# Designing a minibinder against a glyoxalase-like protein

A glycine lay at the centre of the binding site, on an exposed strand where its lack of a side chain left room for a partner to come close. The target was a glyoxalase-like domain-containing protein from Plectosphaerellaceae, and the binder was a 91-residue minibinder.

The target sequence, possibly one domain of the full protein: MSAPFLDHLVILLPHAALISPPEWLRSAFHLYPGGQHADNRTANTLVLLPDGTYLELIAFLPHVPPDDRASHPWGREPDGHLVDYALSLAAGPASSATPEALFAPIRQRIAADASAPLRYPAPKTGGRTQKDGTEIRWATSFPEAAAPSVPFTRGELPFWCLDRTDRRLRVPYHEPGNVRHPSGAKGVRALDVSVSSREALEVYALIQGVEGRPDEDGWTVWDLAAPEGPPSALRVRVRDGTAAGGKEKIKLTILTERGTEAKRIGGEIAEGVELWIDLEPET

The starting binder: MADEDETEAQFEYERDDGRPPPRLKARFDADGRAVDAELSNLDDDEIDAAVRRLRRLGRADARRDGDRIVVAFDPDLTEDAVRRLIRDALR

Modelled complex:
């Protein structure tokens, strides 16, 4: 059974910050040009990492009507924080299994668990035809509440971005100029996720196919694979119920090259809103 | 029902001028055969050209519906064939 790997993280920005990124963001990362999504609601810029993961910096366009925004998976999230992340699957070199076929057992395990607060629908096919005729194809599955009465919090459990074509067509991390960062960023060291219930935390064992390891600080920990490179620590905790909104759901620690300084970068991203990311060097 | 085997797929076609990419929303039946689609994010000239080309290619019945194109496909077209047909119509 293939292990899930981290595909990307989603950072929702105010549109102004996407267009004119703050100094701390430009000073840490090479910003890879994005574009406007075909649904005419969002635009993005990417941060591609050498381990094959990436950050999607995404913003709603200024003129999107509130109801149209609210129908988007991230449209009810406040700007200025990490709102979600995606996992993916790949067959080994000797296997012809599709990522959808690899995902089906995970979907079925979660659907069979009566206590799980969410379900993953069958992946929805999407794609992009580049100007030169190259076809890029993928499928996505966003989690949904298990029932209408069950509370659902976006970003507590990942969505899935499953490549049907060579992932490097969608994420060109093998081009050296795309992945060279001023900070020395090379991947994800850790992803800390705070969930609203024990039942949500237990879904991670079904996703990973193994039990997590409890630590002394109340986290349950898994190794989360990367496309190419060392795994990150996926650390999951039930939050105490006093933490507000989406801003504390997901915390990112970026892995940087050996010899770089451990530090926290960030600051104000909109009036009264701060975004912070930790950098930790490889040891 | 067919909703497990029935799919709606969404494709975009890259532009290099910053305009929203053309978007194809297509439906496929339980056998994976194309049913219909809607093509959007085209300007008036692009709509007229694409409708004319789709009709000329003979594998689809296309018409303008406001700022969109509604397409009904030959029943034997697969997803790959639909994507290529639309790509060619947008050239």

Every structure and effect on binding here was a model's presumably reasonable guess, and none was measured.

At the start, the binder's first strand ran alongside the target's, with Gln10, Glu12 and Glu14 forming backbone hydrogen bonds to the target's Thr125, Gly127 and Thr129. The binder's second helix faced a charged patch made of the target's Glu135, Arg137 and Arg164. At each step, a script made replacements in the template, meaning the best design so far.

Step 1. Threonine in place of the binder's Asp16, together with phenylalanine in place of Arg83, was predicted to bind worse. Asp16, in a loop, had rested against the target's Lys131, while Arg83, on the second helix, had formed a salt bridge with the target's Glu135. The altered binder could not be placed reliably on the target, so its contacts were unknown and neither replacement could be blamed alone. The starting design remained the template.

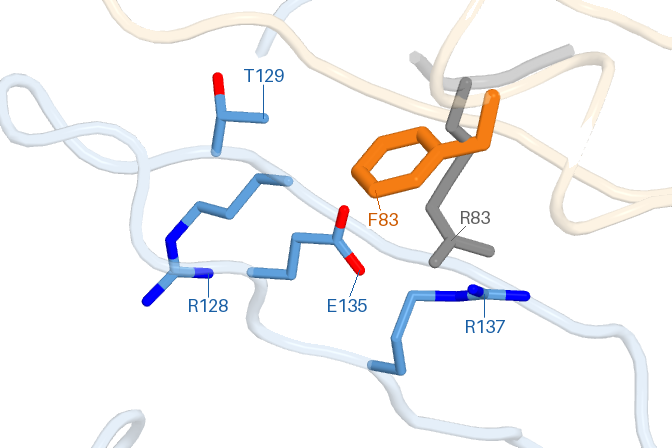
Phenylalanine (orange) in place of the binder's Arg83 (gray), with the target's Arg128, Thr129, Glu135 and Arg137 in blue. The close-ups each come from a single predicted structure, whose polar contacts are dashed; the discussion ignores those that don't recur across predictions.

Step 2. Alanine in place of the binder's Glu14 left predicted binding about the same. At this loop position, alanine gave up the packing and hydrogen bond with the target's Lys131, but kept the backbone bond to the target's Thr129 and the contact with its Gln130. The backbone pairing therefore seemed to matter more than the glutamate side chain. The template kept Glu14.

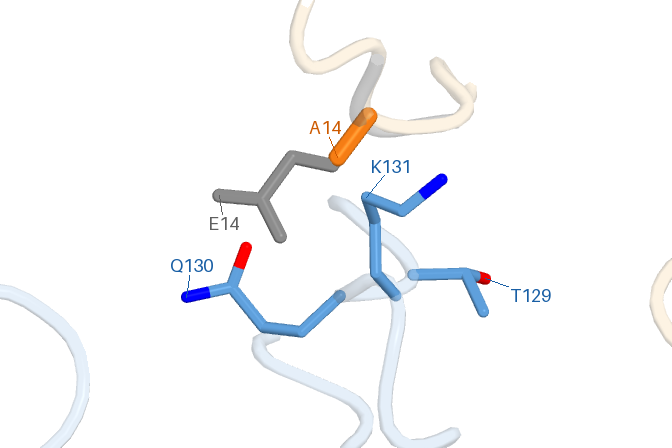
Alanine in place of the binder's Glu14, beside the target's Thr129, Gln130 and Lys131.

Step 3. With glutamate in place of the binder's Arg87, predicted affinity fell. The arginine, on the second helix, had only grazed the target's Thr129, Gly133 and Glu135. A negative charge near that target glutamate may have been repelled, although no dependable arrangement of the new complex emerged to support the idea. Arg87 stayed.

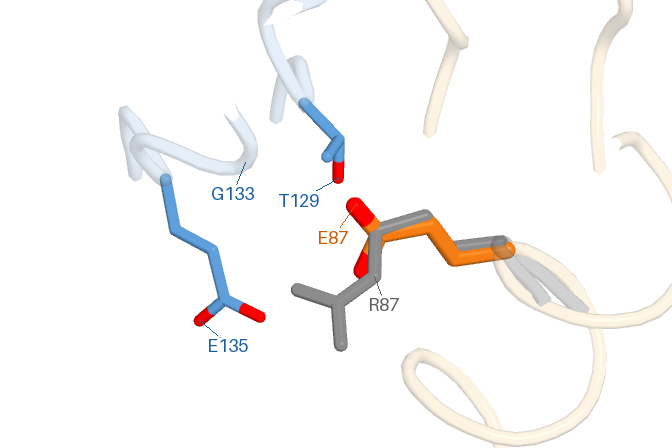
Glutamate in place of the binder's Arg87, with the target's Thr129, Gly133 and Glu135.

Step 4. Glutamate in place of the binder's Leu57 was predicted to stabilize the complex. Neither side chain made a consistent contact with the target from this position on the first helix, so the contacts did not explain the gain. An indirect effect on the binder's fold or overall charge was possible. This design became the template.

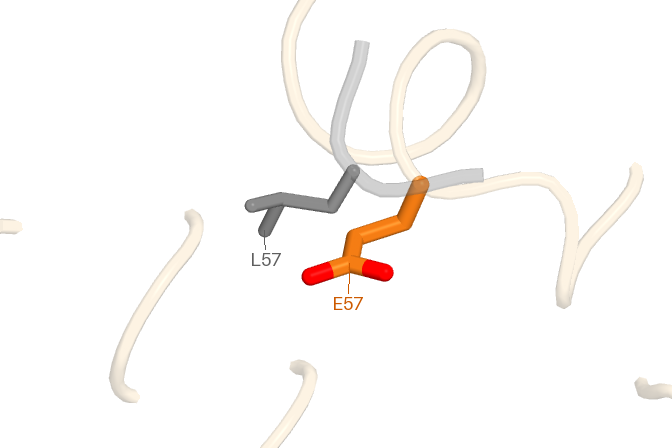
Glutamate in place of the binder's Leu57, with no target residue near enough to be drawn.

Step 5. Tyrosine in place of the binder's Phe11 had a roughly neutral predicted effect. From the first strand, phenylalanine had lain across the target's Thr125, Gly126 and Gly127, and tyrosine still covered the glycines. Glycines expose a flat stretch of backbone, which either aromatic ring could apparently cover about equally well. The template was unchanged.

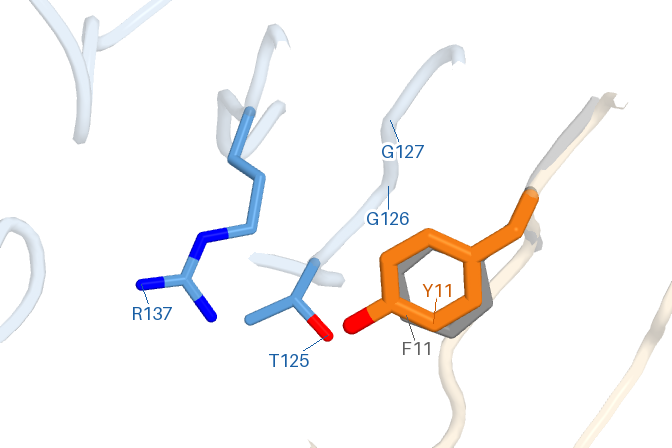
Tyrosine in place of the binder's Phe11, with the target's Thr125, Gly126, Gly127 and Arg137.

Step 6. Predicted binding was weaker with leucine in place of the binder's Phe11. Where the ring had spanned the target's Thr125 through Gly127, leucine reached only Gly127. Being hydrophobic was apparently not enough, probably because a smaller, branched side chain fits a flat surface less well than a ring does. The replacement was dropped.

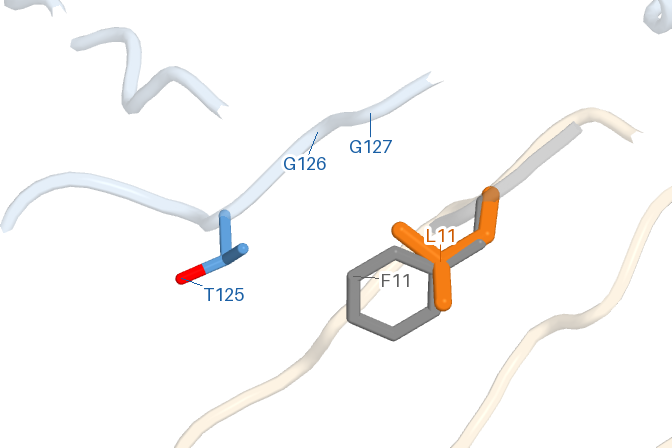
Leucine in place of the binder's Phe11, next to the target's Thr125, Gly126 and Gly127.

Step 7. Threonine in place of the binder's Ala9, on the first strand, made little difference to predicted affinity. Simple packing against the target's Thr125 became a hydrogen bond. Meanwhile, the binder's Phe11 lost the target's Gly126 and picked up its Arg128, Thr129 and Glu135. These changes may have balanced out, and a surface hydrogen bond often adds little because it replaces one to water. Ala9 was retained.

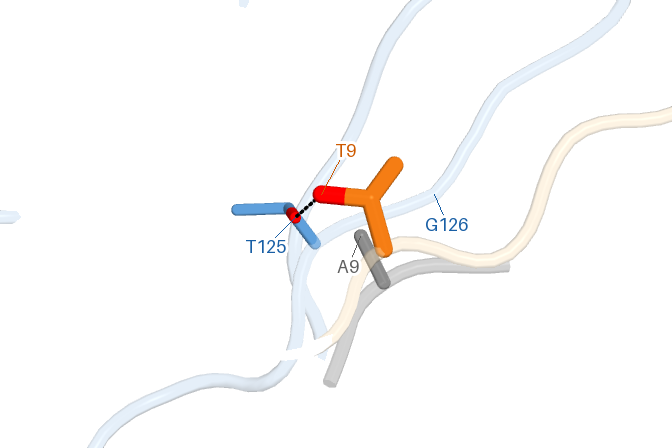
Threonine in place of the binder's Ala9, with the target's Thr125 and Gly126.

Step 8. With glutamate in place of the binder's Asp80, the design was predicted to bind about as well as before. In this template, the aspartate on the second helix only brushed the target's Arg137, and the longer glutamate found no lasting partner. With the charge preserved and the contact already marginal, there was probably little to lose. The template kept Asp80.

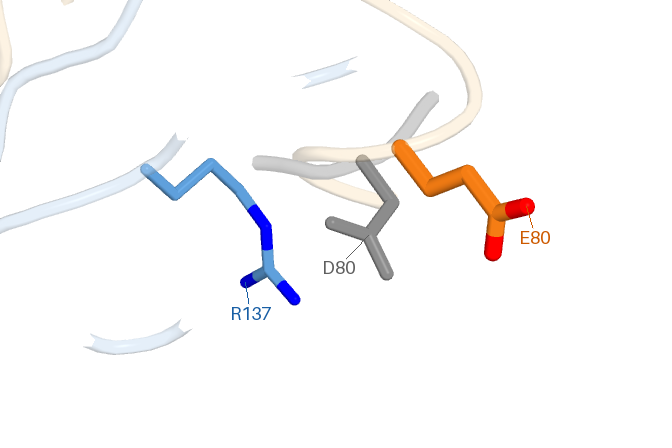
Glutamate in place of the binder's Asp80, shown with the target's Arg137.

Step 9. Alanine in place of the binder's Glu79 was predicted to destabilize the complex. The glutamate, also on the second helix, had formed a salt bridge with the target's Arg137, whereas alanine made no regular contact. This suggested that an acidic side chain here was a useful complement to the target's arginines. Glu79 stayed.

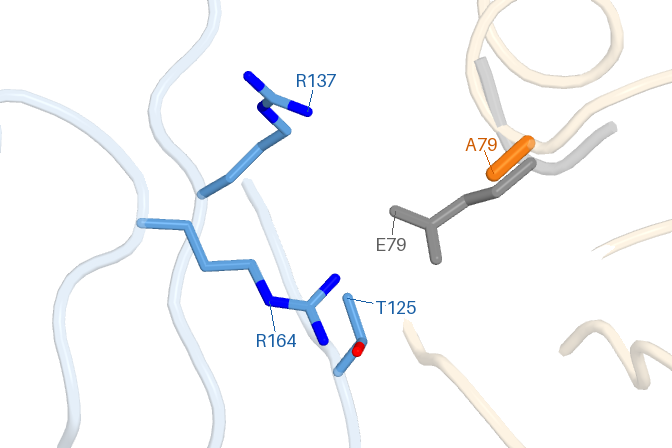
Alanine in place of the binder's Glu79, with the target's Thr125, Arg137 and Arg164.

Step 10. Predicted affinity rose with isoleucine in place of the binder's Arg83. The arginine had paired with the target's Glu135, but had also held a positive charge close to the target's Arg137. Isoleucine packed against Arg137 instead, and the binder's Glu79 gained packing and a hydrogen bond with the target's Thr125. Relief from repulsion, along with the new contacts, plausibly outweighed the lost salt bridge. Phenylalanine had removed the same charge in step 1, but it was bulkier and came with another replacement. Ile83 joined Glu57 in the template.

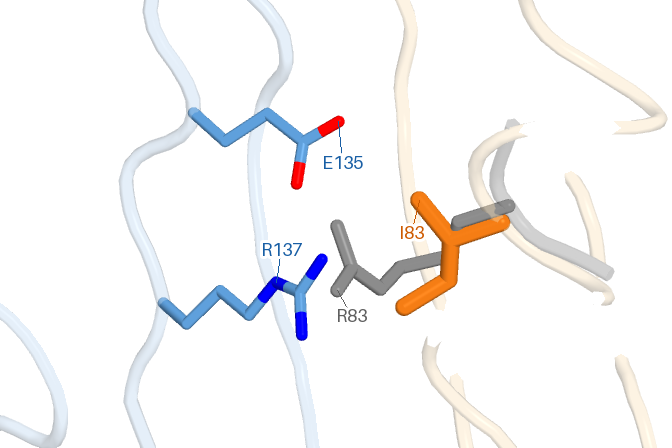
Isoleucine in place of the binder's Arg83, beside the target's Glu135 and Arg137.

Step 11. The predicted effect of alanine in place of the binder's Phe11 was negative. The ring's coverage of the target's Thr125, Gly126 and Gly127 shrank to glancing contact with its Gly127 and Arg137. That arginine gained a hydrogen bond with the backbone of the binder's Gln10, but lost a salt bridge that the binder's Asp80 made in this template. As with leucine, the likely cost was losing a broad ring over the glycines. The replacement was discarded.

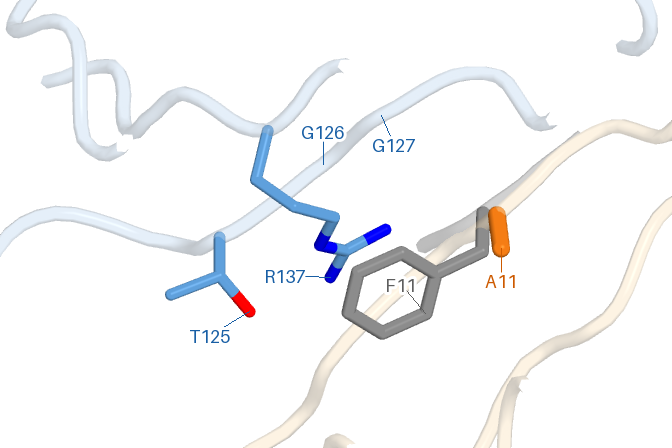
Alanine in place of the binder's Phe11, with the target's Thr125, Gly126, Gly127 and Arg137.

Step 12. Tyrosine in place of the binder's Phe11, combined with aspartate in place of Arg23, was predicted to bind better. Tyrosine covered the target's Gly126 and Gly127 but not its Thr125. On the second strand, Asp23 kept the arginine's contact with the target's Ala38 and lost the one with its Asp39. Elsewhere, the binder's Ile83 reached the target's Glu135, while the binder's Glu79 let go of Thr125. Tyrosine alone had been neutral, which hinted at a role for Asp23, but that was on an earlier template and aspartate was never tried alone. The contacts offered no clear explanation. Both replacements were carried forward.

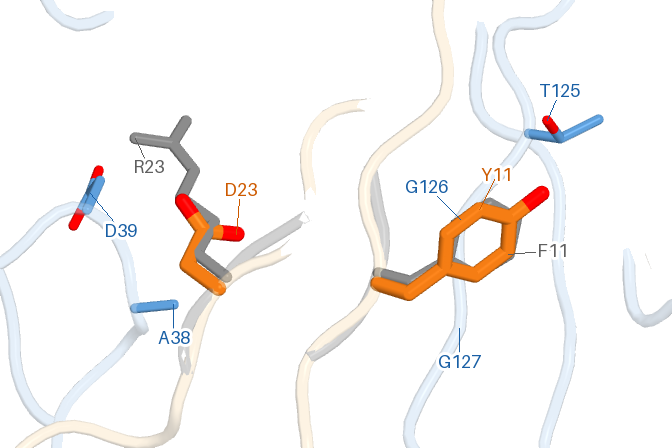
Tyrosine in place of the binder's Phe11 and aspartate in place of its Arg23, with the target's Ala38, Asp39, Thr125, Gly126 and Gly127.

Step 13. Glutamine in place of the binder's Ala9 made predicted binding far weaker. Both side chains sat against the target's Thr125, so the contacts did not account for so large a loss. Since threonine had been tolerated earlier, glutamine may simply have been too long to fit comfortably beside the paired strands. The template kept Ala9.

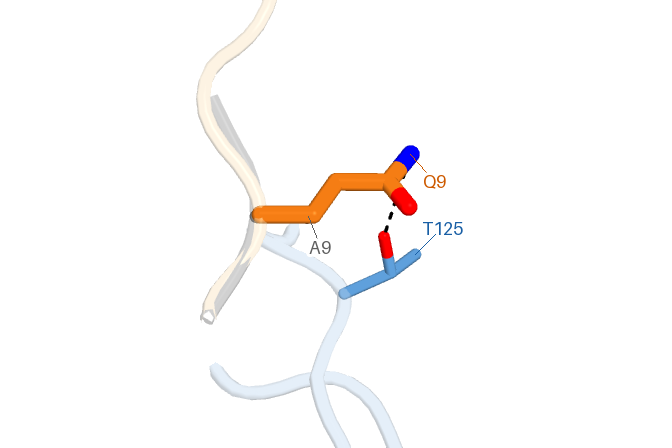
Glutamine in place of the binder's Ala9, next to the target's Thr125.

Step 14. Valine in place of the binder's Pro22 had a positive predicted effect. Proline, on the second strand, had made no persistent target contact, and valine only skimmed the target's Ala38. The binder's Glu14 gained packing and a salt bridge with the target's Arg128, while the binder's Asp16 and Pro20 lost touch with the target's Lys131 and Asn40, respectively. Valine generally suits a strand better than proline does, so the benefit may have come through the binder's own structure. This design became the template.

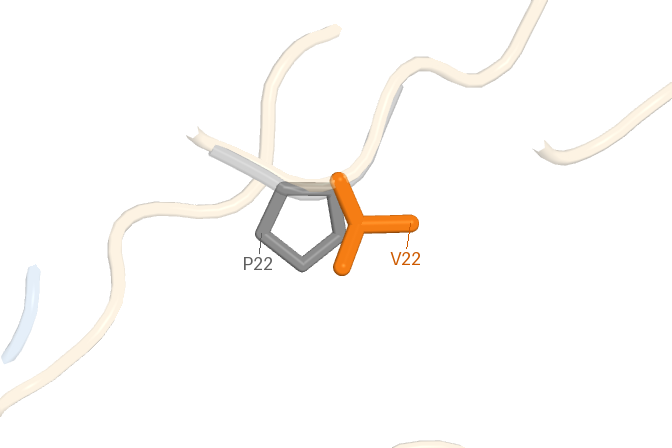
Valine in place of the binder's Pro22, with no target residue close enough to appear.

The design from step 14 was the best overall, and it was predicted to bind far better than the starting binder. Its retained replacements were Tyr11, Val22, Asp23, Glu57 and Ile83, and its interface was modelled with confidence.

The final binder: MADEDETEAQYEYERDDGRPPVDLKARFDADGRAVDAELSNLDDDEIDAAVRRLRREGRADARRDGDRIVVAFDPDLTEDAVIRLIRDALR

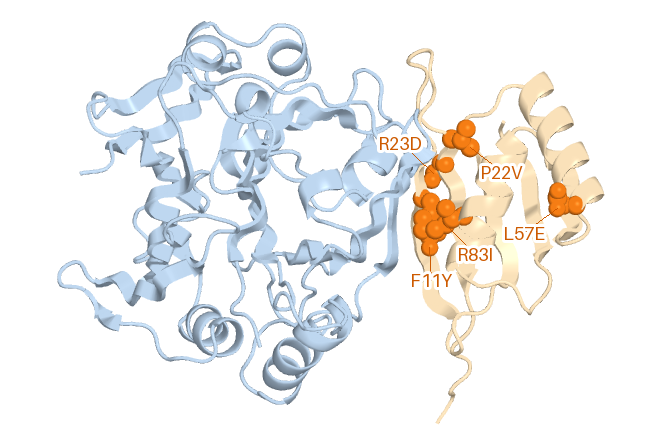
The whole final complex, with the target in pale blue, the binder in pale orange and the side chains that differ from the start as orange spheres.

For this target, the predictions favored a binder that paired its backbone, at positions 10, 12 and 14, with the target's Thr125, Gly127 and Thr129. They favored phenylalanine or tyrosine at binder position 11 to cover the target's glycines, and a compact residue such as alanine or threonine at position 9. The side chain at position 14 seemed less important when tested.

On the binder's second helix, the preferred pattern was an acid at 79 facing the target's arginines, a nonpolar isoleucine at 83 against its Arg137, and an arginine at 87, which ended up in a salt bridge with its Glu135. Glutamate at binder position 57 and valine at 22 improved predicted binding with little or no direct contact, while aspartate at 23 was supported only in combination with Tyr11. The predictions argued against leucine or alanine at 11, removing the acid at 79, reversing the charge at 87 and, most strongly, glutamine at 9.